Biochemist: The target is a Toprim domain-containing protein from Nitrosopumilales.

Target sequence: MVSLYGFVENLGNKRHWQIEQTQNQYIKLWSNIEFSFENYLIFPVTIEIMQLTELEIEDMKNFINSLNLKNDSIVVVEGKRDSTALRNLGFCGKLCEFHRFKGLARFVDSVASYKNIIVLLDGDRKGKYLTSKIITQLERRTKVDLSFKRKLARITRGKIRYIEDLAMYTQFFQ

Starting minibinder sequence: SEEVRRALIRVINNLDGKVLKEFLKFLRRLIELAMEGTEESRKEFRKVGMELQKYMEDNTSDEVFKLFMEWAAIVASQ

Modelled complex:
Amino acid sequence: MVSLYGFVENLGNKRHWQIEQTQNQYIKLWSNIEFSFENYLIFPVTIEIMQLTELEIEDMKNFINSLNLKNDSIVVVEGKRDSTALRNLGFCGKLCEFHRFKGLARFVDSVASYKNIIVLLDGDRKGKYLTSKIITQLERRTKVDLSFKRKLARITRGKIRYIEDLAMYTQFFQ
Amino acid sequence: SEEVRRALIRVINNLDGKVLKEFLKFLRRLIELAMEGTEESRKEFRKVGMELQKYMEDNTSDEVFKLFMEWAAIVASQ
């Protein structure tokens, strides 16, 4: 069977007279897709993926709600884009941006009075190193909570490397 | 089929939230029309499919639109 992929690859070079012929071929494509949808073999897979996607969005809403309910806590992110992403998802608790401090010691002194420090730093090497340093400096003074970062990784299935990437969920929160 | 699953996951994982929300609405409508199974609903299915394709072309990068059309081609070949 000649692959439809060759036809697809030509879509970026459309011309006026080619649009009419291309539309007829797309009508045929969607007729074949319709037939395949009526074949229940692809129907359950499609519904399953849609349901898993909707569950991920619901889990993210519940994550933000649980974050808002954590008493006497402050959330630590790296910078402004991260804090903006969380605010746009409806996080309304205490938030600080590590990059606004002039080093680890200043940060530690600023947040040590909170009962719970919720660490939501990026999943890259720098974020992991900073997380370990924060734990070392604060473990005897207050509780450093990593459980929300772990929950976030489960919800997103590791797709989110940077906290600012949570902005992708914003359209589902209004 | 596993090929359909992987292709759909690749599309979904590459959509921003606005486009993803619209894509899911289109998919739900297409499923509803396929379940009706009348000649009229089949005509409407093709119309909605063309609208989805144009929406994706207009609202995604060339690379992401290619992933969408690959999914469409795989489904059509089942």

Structural biologist: Every structure and effect here is a prediction, with no binding measurements behind it.

Biochemist: With the starting binder as the reference, what does L8A+K21A do?

Structural biologist: It is predicted to diminish binding greatly. In the reference, binder L8 on helix 1 rests against target T46 and I49, while K21 on helix 2 meets target F172 and hydrogen-bonds to the Q171 backbone. The mutant cannot be placed reliably, perhaps because alanines leave both patches underfilled.

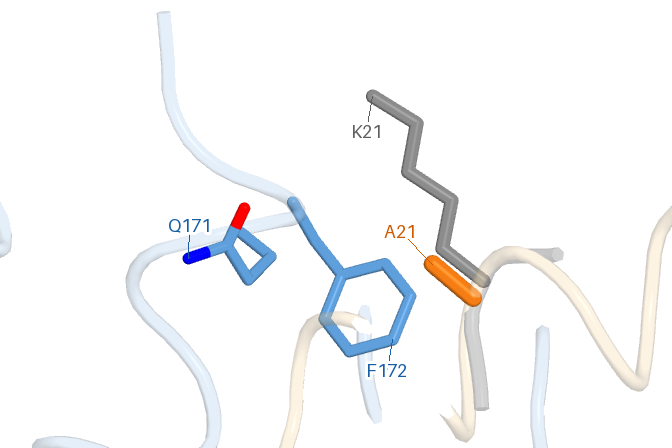
Binder edit K21A near target Q171 and F172, with the old side chain gray, the new one orange and target residues blue. Each close-up shows one of several predicted models, with close polar atoms joined by dashes; a bond that most other predictions lack is treated as absent in the text.

Biochemist: What about K21A+M50Q?

Structural biologist: This mutant is less likely to bind, by the model. Binder A21 still touches target F172 but loses the hydrogen bond to Q171. On helix 3, methionine 50 lies against target Y26, I27 and W30, which the polar glutamine only grazes. Either loss could outweigh a new hydrogen bond from the binder's G49 backbone to target W30.

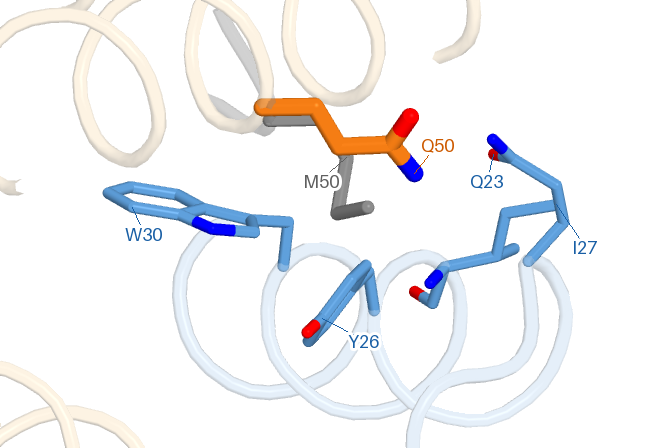
Binder edit M50Q with target Q23, Y26, I27 and W30.

Biochemist: And L8M+K18M+R46E?

Structural biologist: It comes out behind in the prediction. Both methionines keep the old partners, target T46 and I49 for position 8 and target Q171 for position 18. Binder E46 hydrogen-bonds to target S31 but gives up the arginine's contact with W30. Uncovering that ring may be costly, though the edit is not isolated.

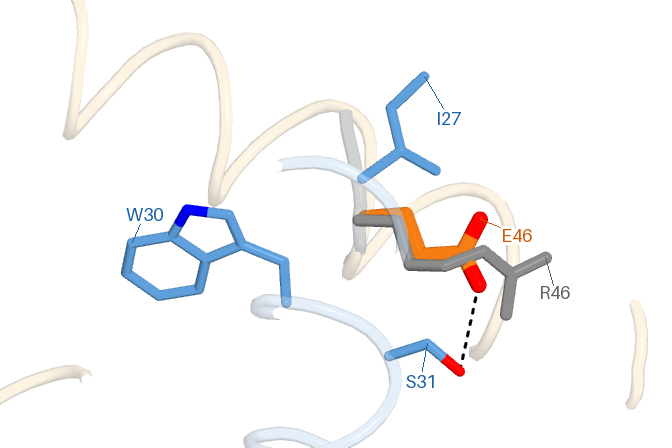
Binder edit R46E with target I27, W30 and S31.

Biochemist: How does I31Y+A72Y fare?

Structural biologist: It is expected to reduce affinity sharply. Binder I31 on helix 2 nestles among target F37, F43 and M50, and A72 on helix 4 just brushes target L29 and I33. No dependable arrangement emerges with the tyrosines, so crowding at either site is only an inference.

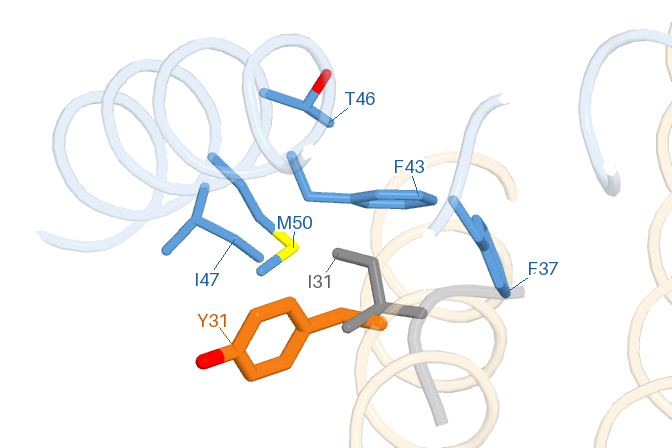
Binder edit I31Y with target F37, F43, T46, I47 and M50.

Biochemist: What happens with M35W+M50F+L52W?

Structural biologist: The trio is predicted to boost binding and becomes the reference. Binder W35 keeps the methionine's contact with target F43, F50 retains only target Y26, and W52 has no consistent partner. Elsewhere, binder F26 now meets target W30, and binder L30 meets target F37. The larger rings may help seat the helices against these aromatics, but no single edit can take the credit.

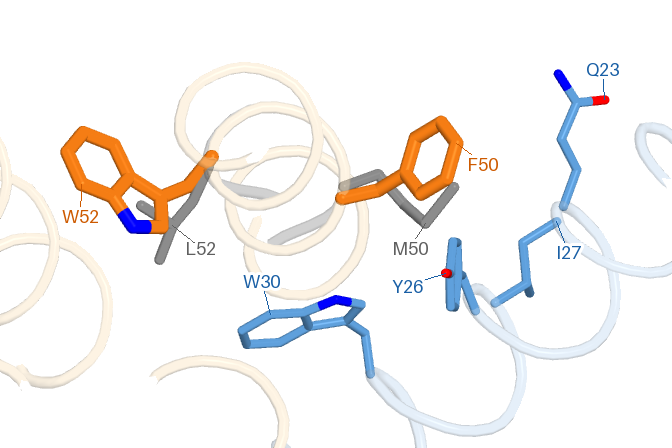
Binder edits M50F and L52W with target Q23, Y26, I27 and W30.

Biochemist: On that background, what does L24E+A34Y+F65L give?

Structural biologist: It falls far behind in the prediction, and its position on the target is uncertain. In the reference, binder L24 contacts target T53 and F172, A34 sits against target F37 and F43, and F65 touches target L11. A charge in a greasy patch, a ring in a tight space or a smaller side chain at 65 could each be responsible.

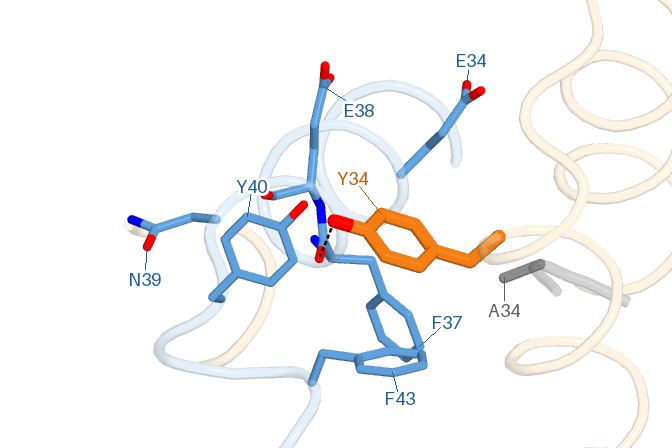
Binder edit A34Y with target E34, F37, E38, N39, Y40 and F43.

Biochemist: How about I12R+N13E+G49S?

Structural biologist: By the model, this mutant is much less likely to bind. Binder R12 gains a hydrogen bond to target T53, E13 adds a salt bridge to target K159, and S49 presses on target W30, which glycine only skims. However, binder F26, L27 and L30 lose their contacts with target W30, M50 and F37, respectively. The polar gains apparently cannot replace that hydrophobic packing.

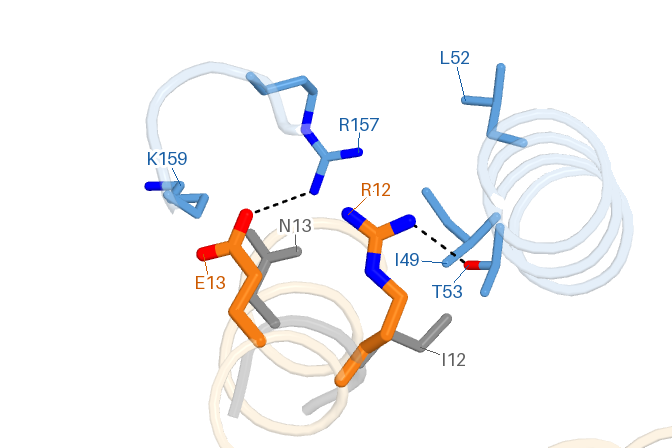
Binder edits I12R and N13E with target I49, L52, T53, R157 and K159.

Biochemist: What comes of M69L+A72R?

Structural biologist: The pair is predicted to diminish binding severely. Binder position 69 trades target V8 for a faint touch on Y26, and position 72 moves from target L29 to I33. The binder shifts, separating its N13 from target K159, its F26 from W30 and its I31 from F43. Arginine may be too long and polar for this spot.

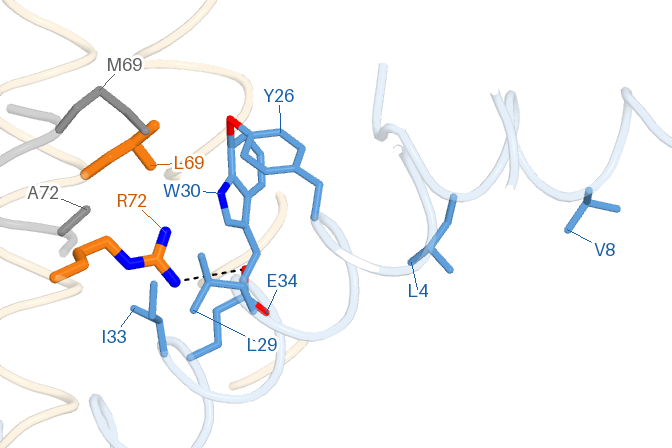
Binder edits A72R and M69L with target L4, V8, Y26, L29, W30, I33 and E34.

Biochemist: And R28K+Q53N?

Structural biologist: Predicted binding is about the same, so the reference stays. Binder K28 loses the arginine's salt bridge to target E54 and hardly reaches M50. Binder N53, like glutamine, touches target Y26 and hydrogen-bonds to W30. The bridge looks dispensable, unless gains such as binder A73 meeting target V8 compensate.

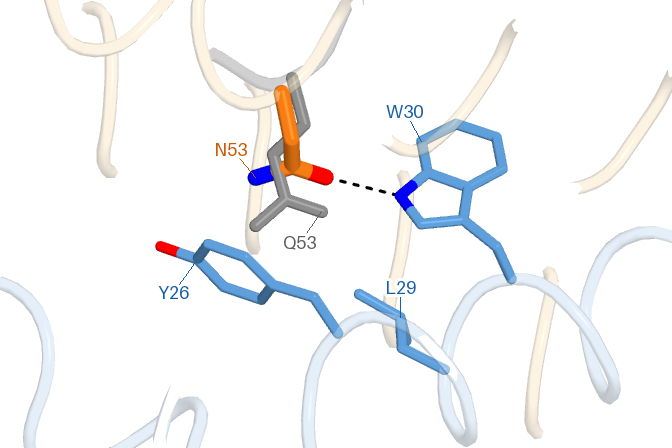
Binder edit Q53N with target Y26, L29 and W30.

Biochemist: What does the model make of K21R+R28H+F45A?

Structural biologist: It expects a large reduction in affinity and finds no trustworthy placement. Binder F45 on helix 3 spans target W30, I33, E34 and F37, so alanine would probably leave a cavity. The other edits also put at risk binder K21's hydrogen bond to target Q171 and R28's bridge to target E54.

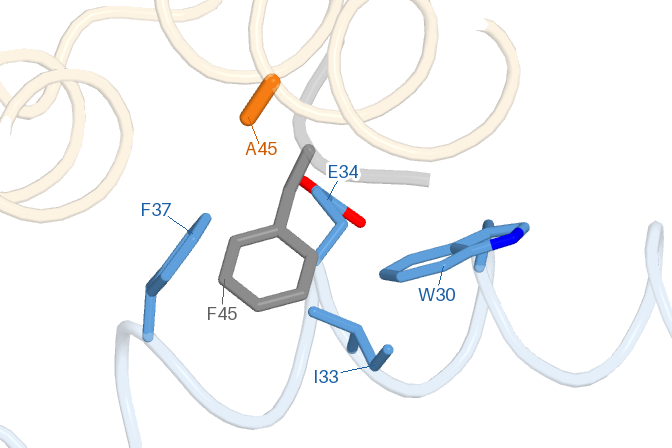
Binder edit F45A with target W30, I33, E34 and F37.

Biochemist: Where does A34K+G49V+W71L land?

Structural biologist: Far behind in the prediction, with no clear way of docking. Lysine brings length and charge to where binder A34 meets target F37 and F43. Valine adds bulk beside target W30, and leucine removes the binder ring that lies against target F37. Any of these could disturb the fit around the target's aromatics.

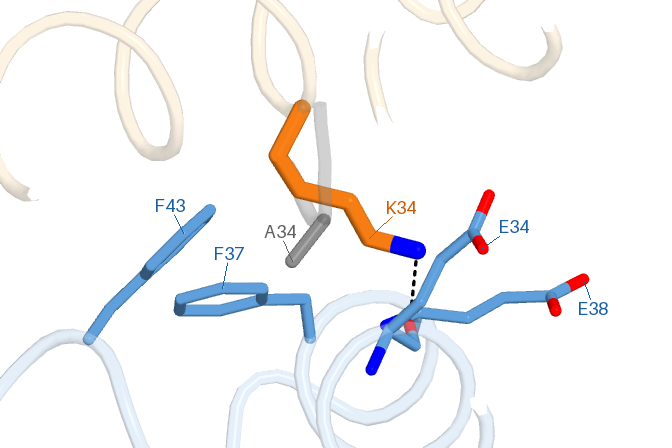
Binder edit A34K with target E34, F37, E38 and F43.

Biochemist: What is the effect of L15V+R42Y?

Structural biologist: The model predicts greatly diminished binding. Binder R42 on helix 3 forms salt bridges with target E34 and E38. Tyrosine touches both and hydrogen-bonds to E38, but cannot balance their charge, which plausibly matters. In a binder loop, V15 loses the leucine's faint contact with target M168, and elsewhere binder N13 leaves target K159.

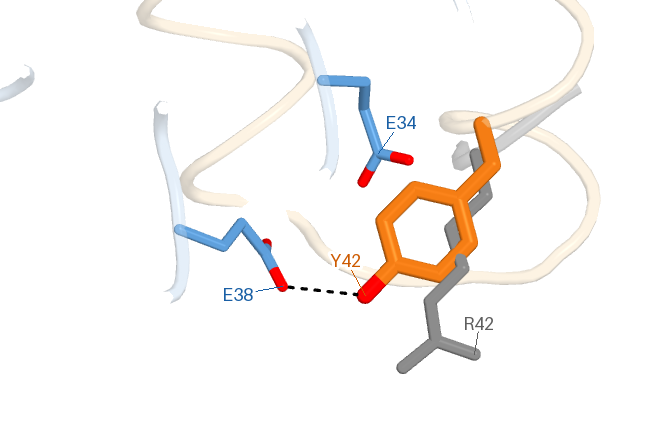
Binder edit R42Y with target E34 and E38.

Biochemist: How does N13D+A72G compare?

Structural biologist: It is expected to enhance affinity, and both edits enter the reference. Binder D13 on helix 1 keeps the asparagine's contact with target K159 and adds a salt bridge. Binder G72 only skims target L29 and I33, where alanine rests on L29. Charge pairing, extra room or both may help. Since E13 makes the same bridge in a mutant that fares poorly, the bridge alone guarantees nothing.

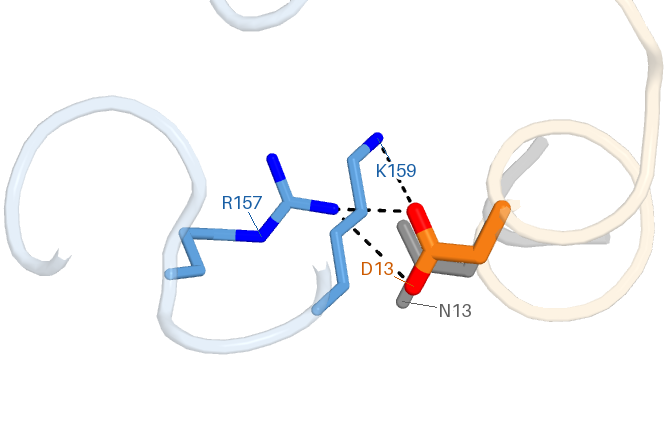
Binder edit N13D with target R157 and K159.

Biochemist: From there, what about L8A+L27A+R42Y?

Structural biologist: The model finds it far less likely to bind and cannot settle on a complex. Binder L8 covers target T46 and I49, and L27 covers target T46 and M50, so the alanines would strip neighbouring parts of one helix face. Tyrosine also removes the positive charge facing target E34 and E38.

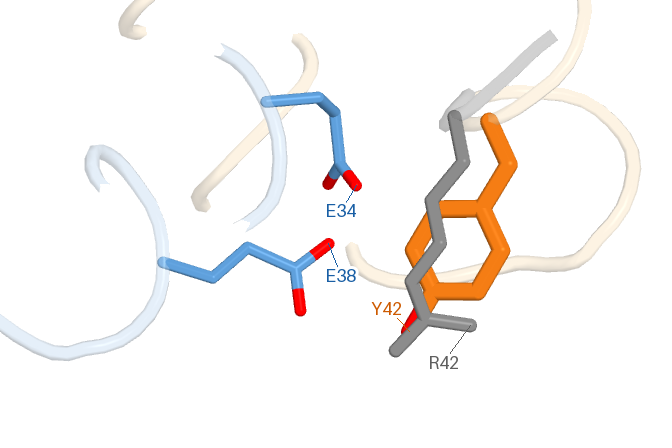
Binder edit R42Y with target E34 and E38, the mutant overlaid on the reference's pose.

Biochemist: And G49V+E57Y?

Structural biologist: This pair comes out a long way behind in the prediction. Binder V49 bears on target W30, while Y57 just reaches target Q23 from a previously unengaged position. The binder moves, parting its F26 from target W30 and its I31 from target F37. As with serine, a side chain at 49 may wedge the helices apart.

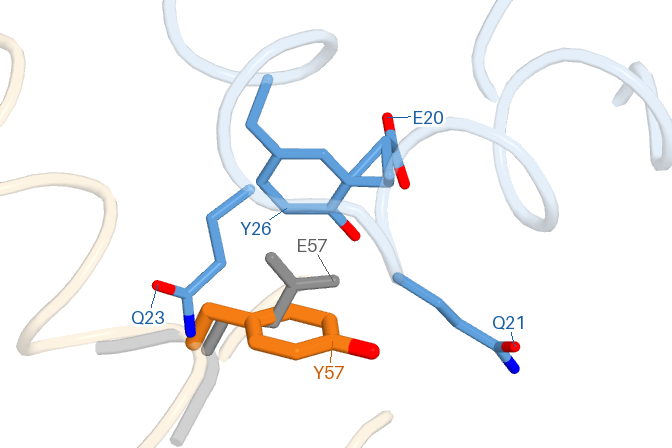
Binder edit E57Y with target E20, Q21, Q23 and Y26, the old binder overlaid on the new pose.

Biochemist: What does K21R+R46Y+G72P do?

Structural biologist: A steep drop in affinity is expected, and the docking is too uncertain to read. The edits alter binder K21, the partner of target Q171 and F172, and binder R46, which lies on target W30 and S31. Proline could also distort helix 4 beside target L29 and I33.

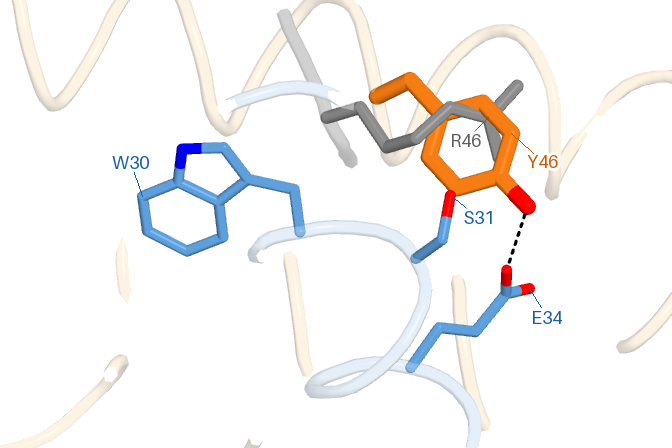
Binder edit R46Y with target W30, S31 and E34.

Biochemist: How about K18Y+L27A+E57D?

Structural biologist: It is predicted to diminish binding markedly, with no credible bound arrangement. In the reference, binder K18 touches target Q171, and E57 has no lasting partner. Losing binder L27's hydrophobic cover of target T46 and M50 is a plausible cause, since both L27A mutants fare alike, though each carries other edits.

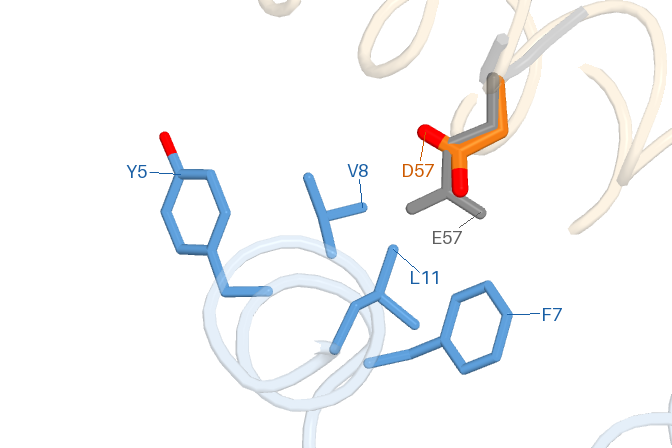
Binder edit E57D with target Y5, F7, V8 and L11.

Biochemist: And W35M+Q53T?

Structural biologist: It comes out level in the prediction and is not adopted. Binder M35 keeps target F43 but loses Y40, while T53 preserves the contact with target Y26 and the hydrogen bond to W30. Elsewhere, binder L30 gains target W30 as binder F68 loses it. Tryptophan at 35 therefore seems optional, at least alongside threonine at 53.

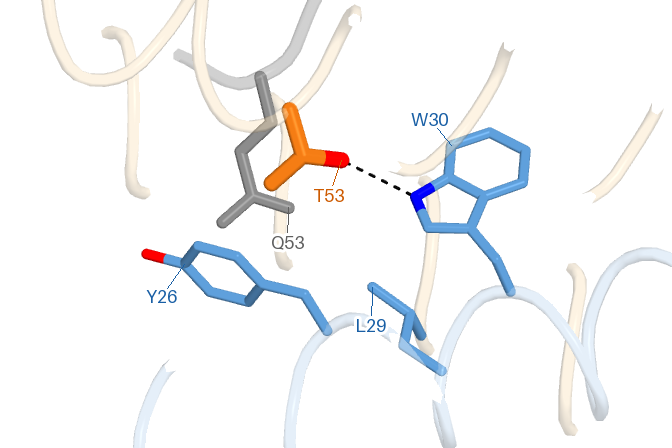
Binder edit Q53T with target Y26, L29 and W30.

Biochemist: Which design is best overall?

Structural biologist: The one carrying N13D+M35W+M50F+L52W+A72G. It comes out ahead of the start in the prediction, and its interface is modelled with confidence.

Final sequence: SEEVRRALIRVIDNLDGKVLKEFLKFLRRLIELAWEGTEESRKEFRKVGFEWQKYMEDNTSDEVFKLFMEWGAIVASQ

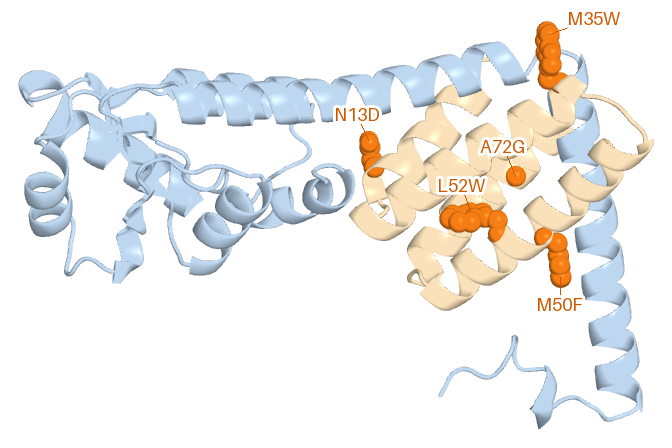
The whole final complex, with the target pale blue, the binder pale orange and side chains that differ from the start as orange spheres.

Biochemist: What does this target want from a binder?

Structural biologist: The predictions favor broad hydrophobic coverage, though the edits come in groups, so individual roles are inferred. Binder F26, L30, I31, F45, F68 and W71 gather around target W30, F37 and F43. Binder L8 and L27 cover target T46, I49 and M50, while L20 and L24 meet target T53 and F172.

Around that core, the predictions favor binder R42 facing target E34 and E38, D13 pairing with target K159, K21 reaching the target Q171 backbone, and R46 lying across target W30. Position 53 appears to accept glutamine, asparagine or threonine, each hydrogen-bonding to target W30, and positions 28 and 35 show some latitude.

They also favor very small residues at close approaches: alanine at binder position 34, glycine at 49, and glycine or alanine at 72. The changes to avoid are adding bulk at those sites, enlarging I31 to tyrosine, trimming L8, L27 or F45 to alanine, putting charge into hydrophobic patches, and removing the positive charge at 42.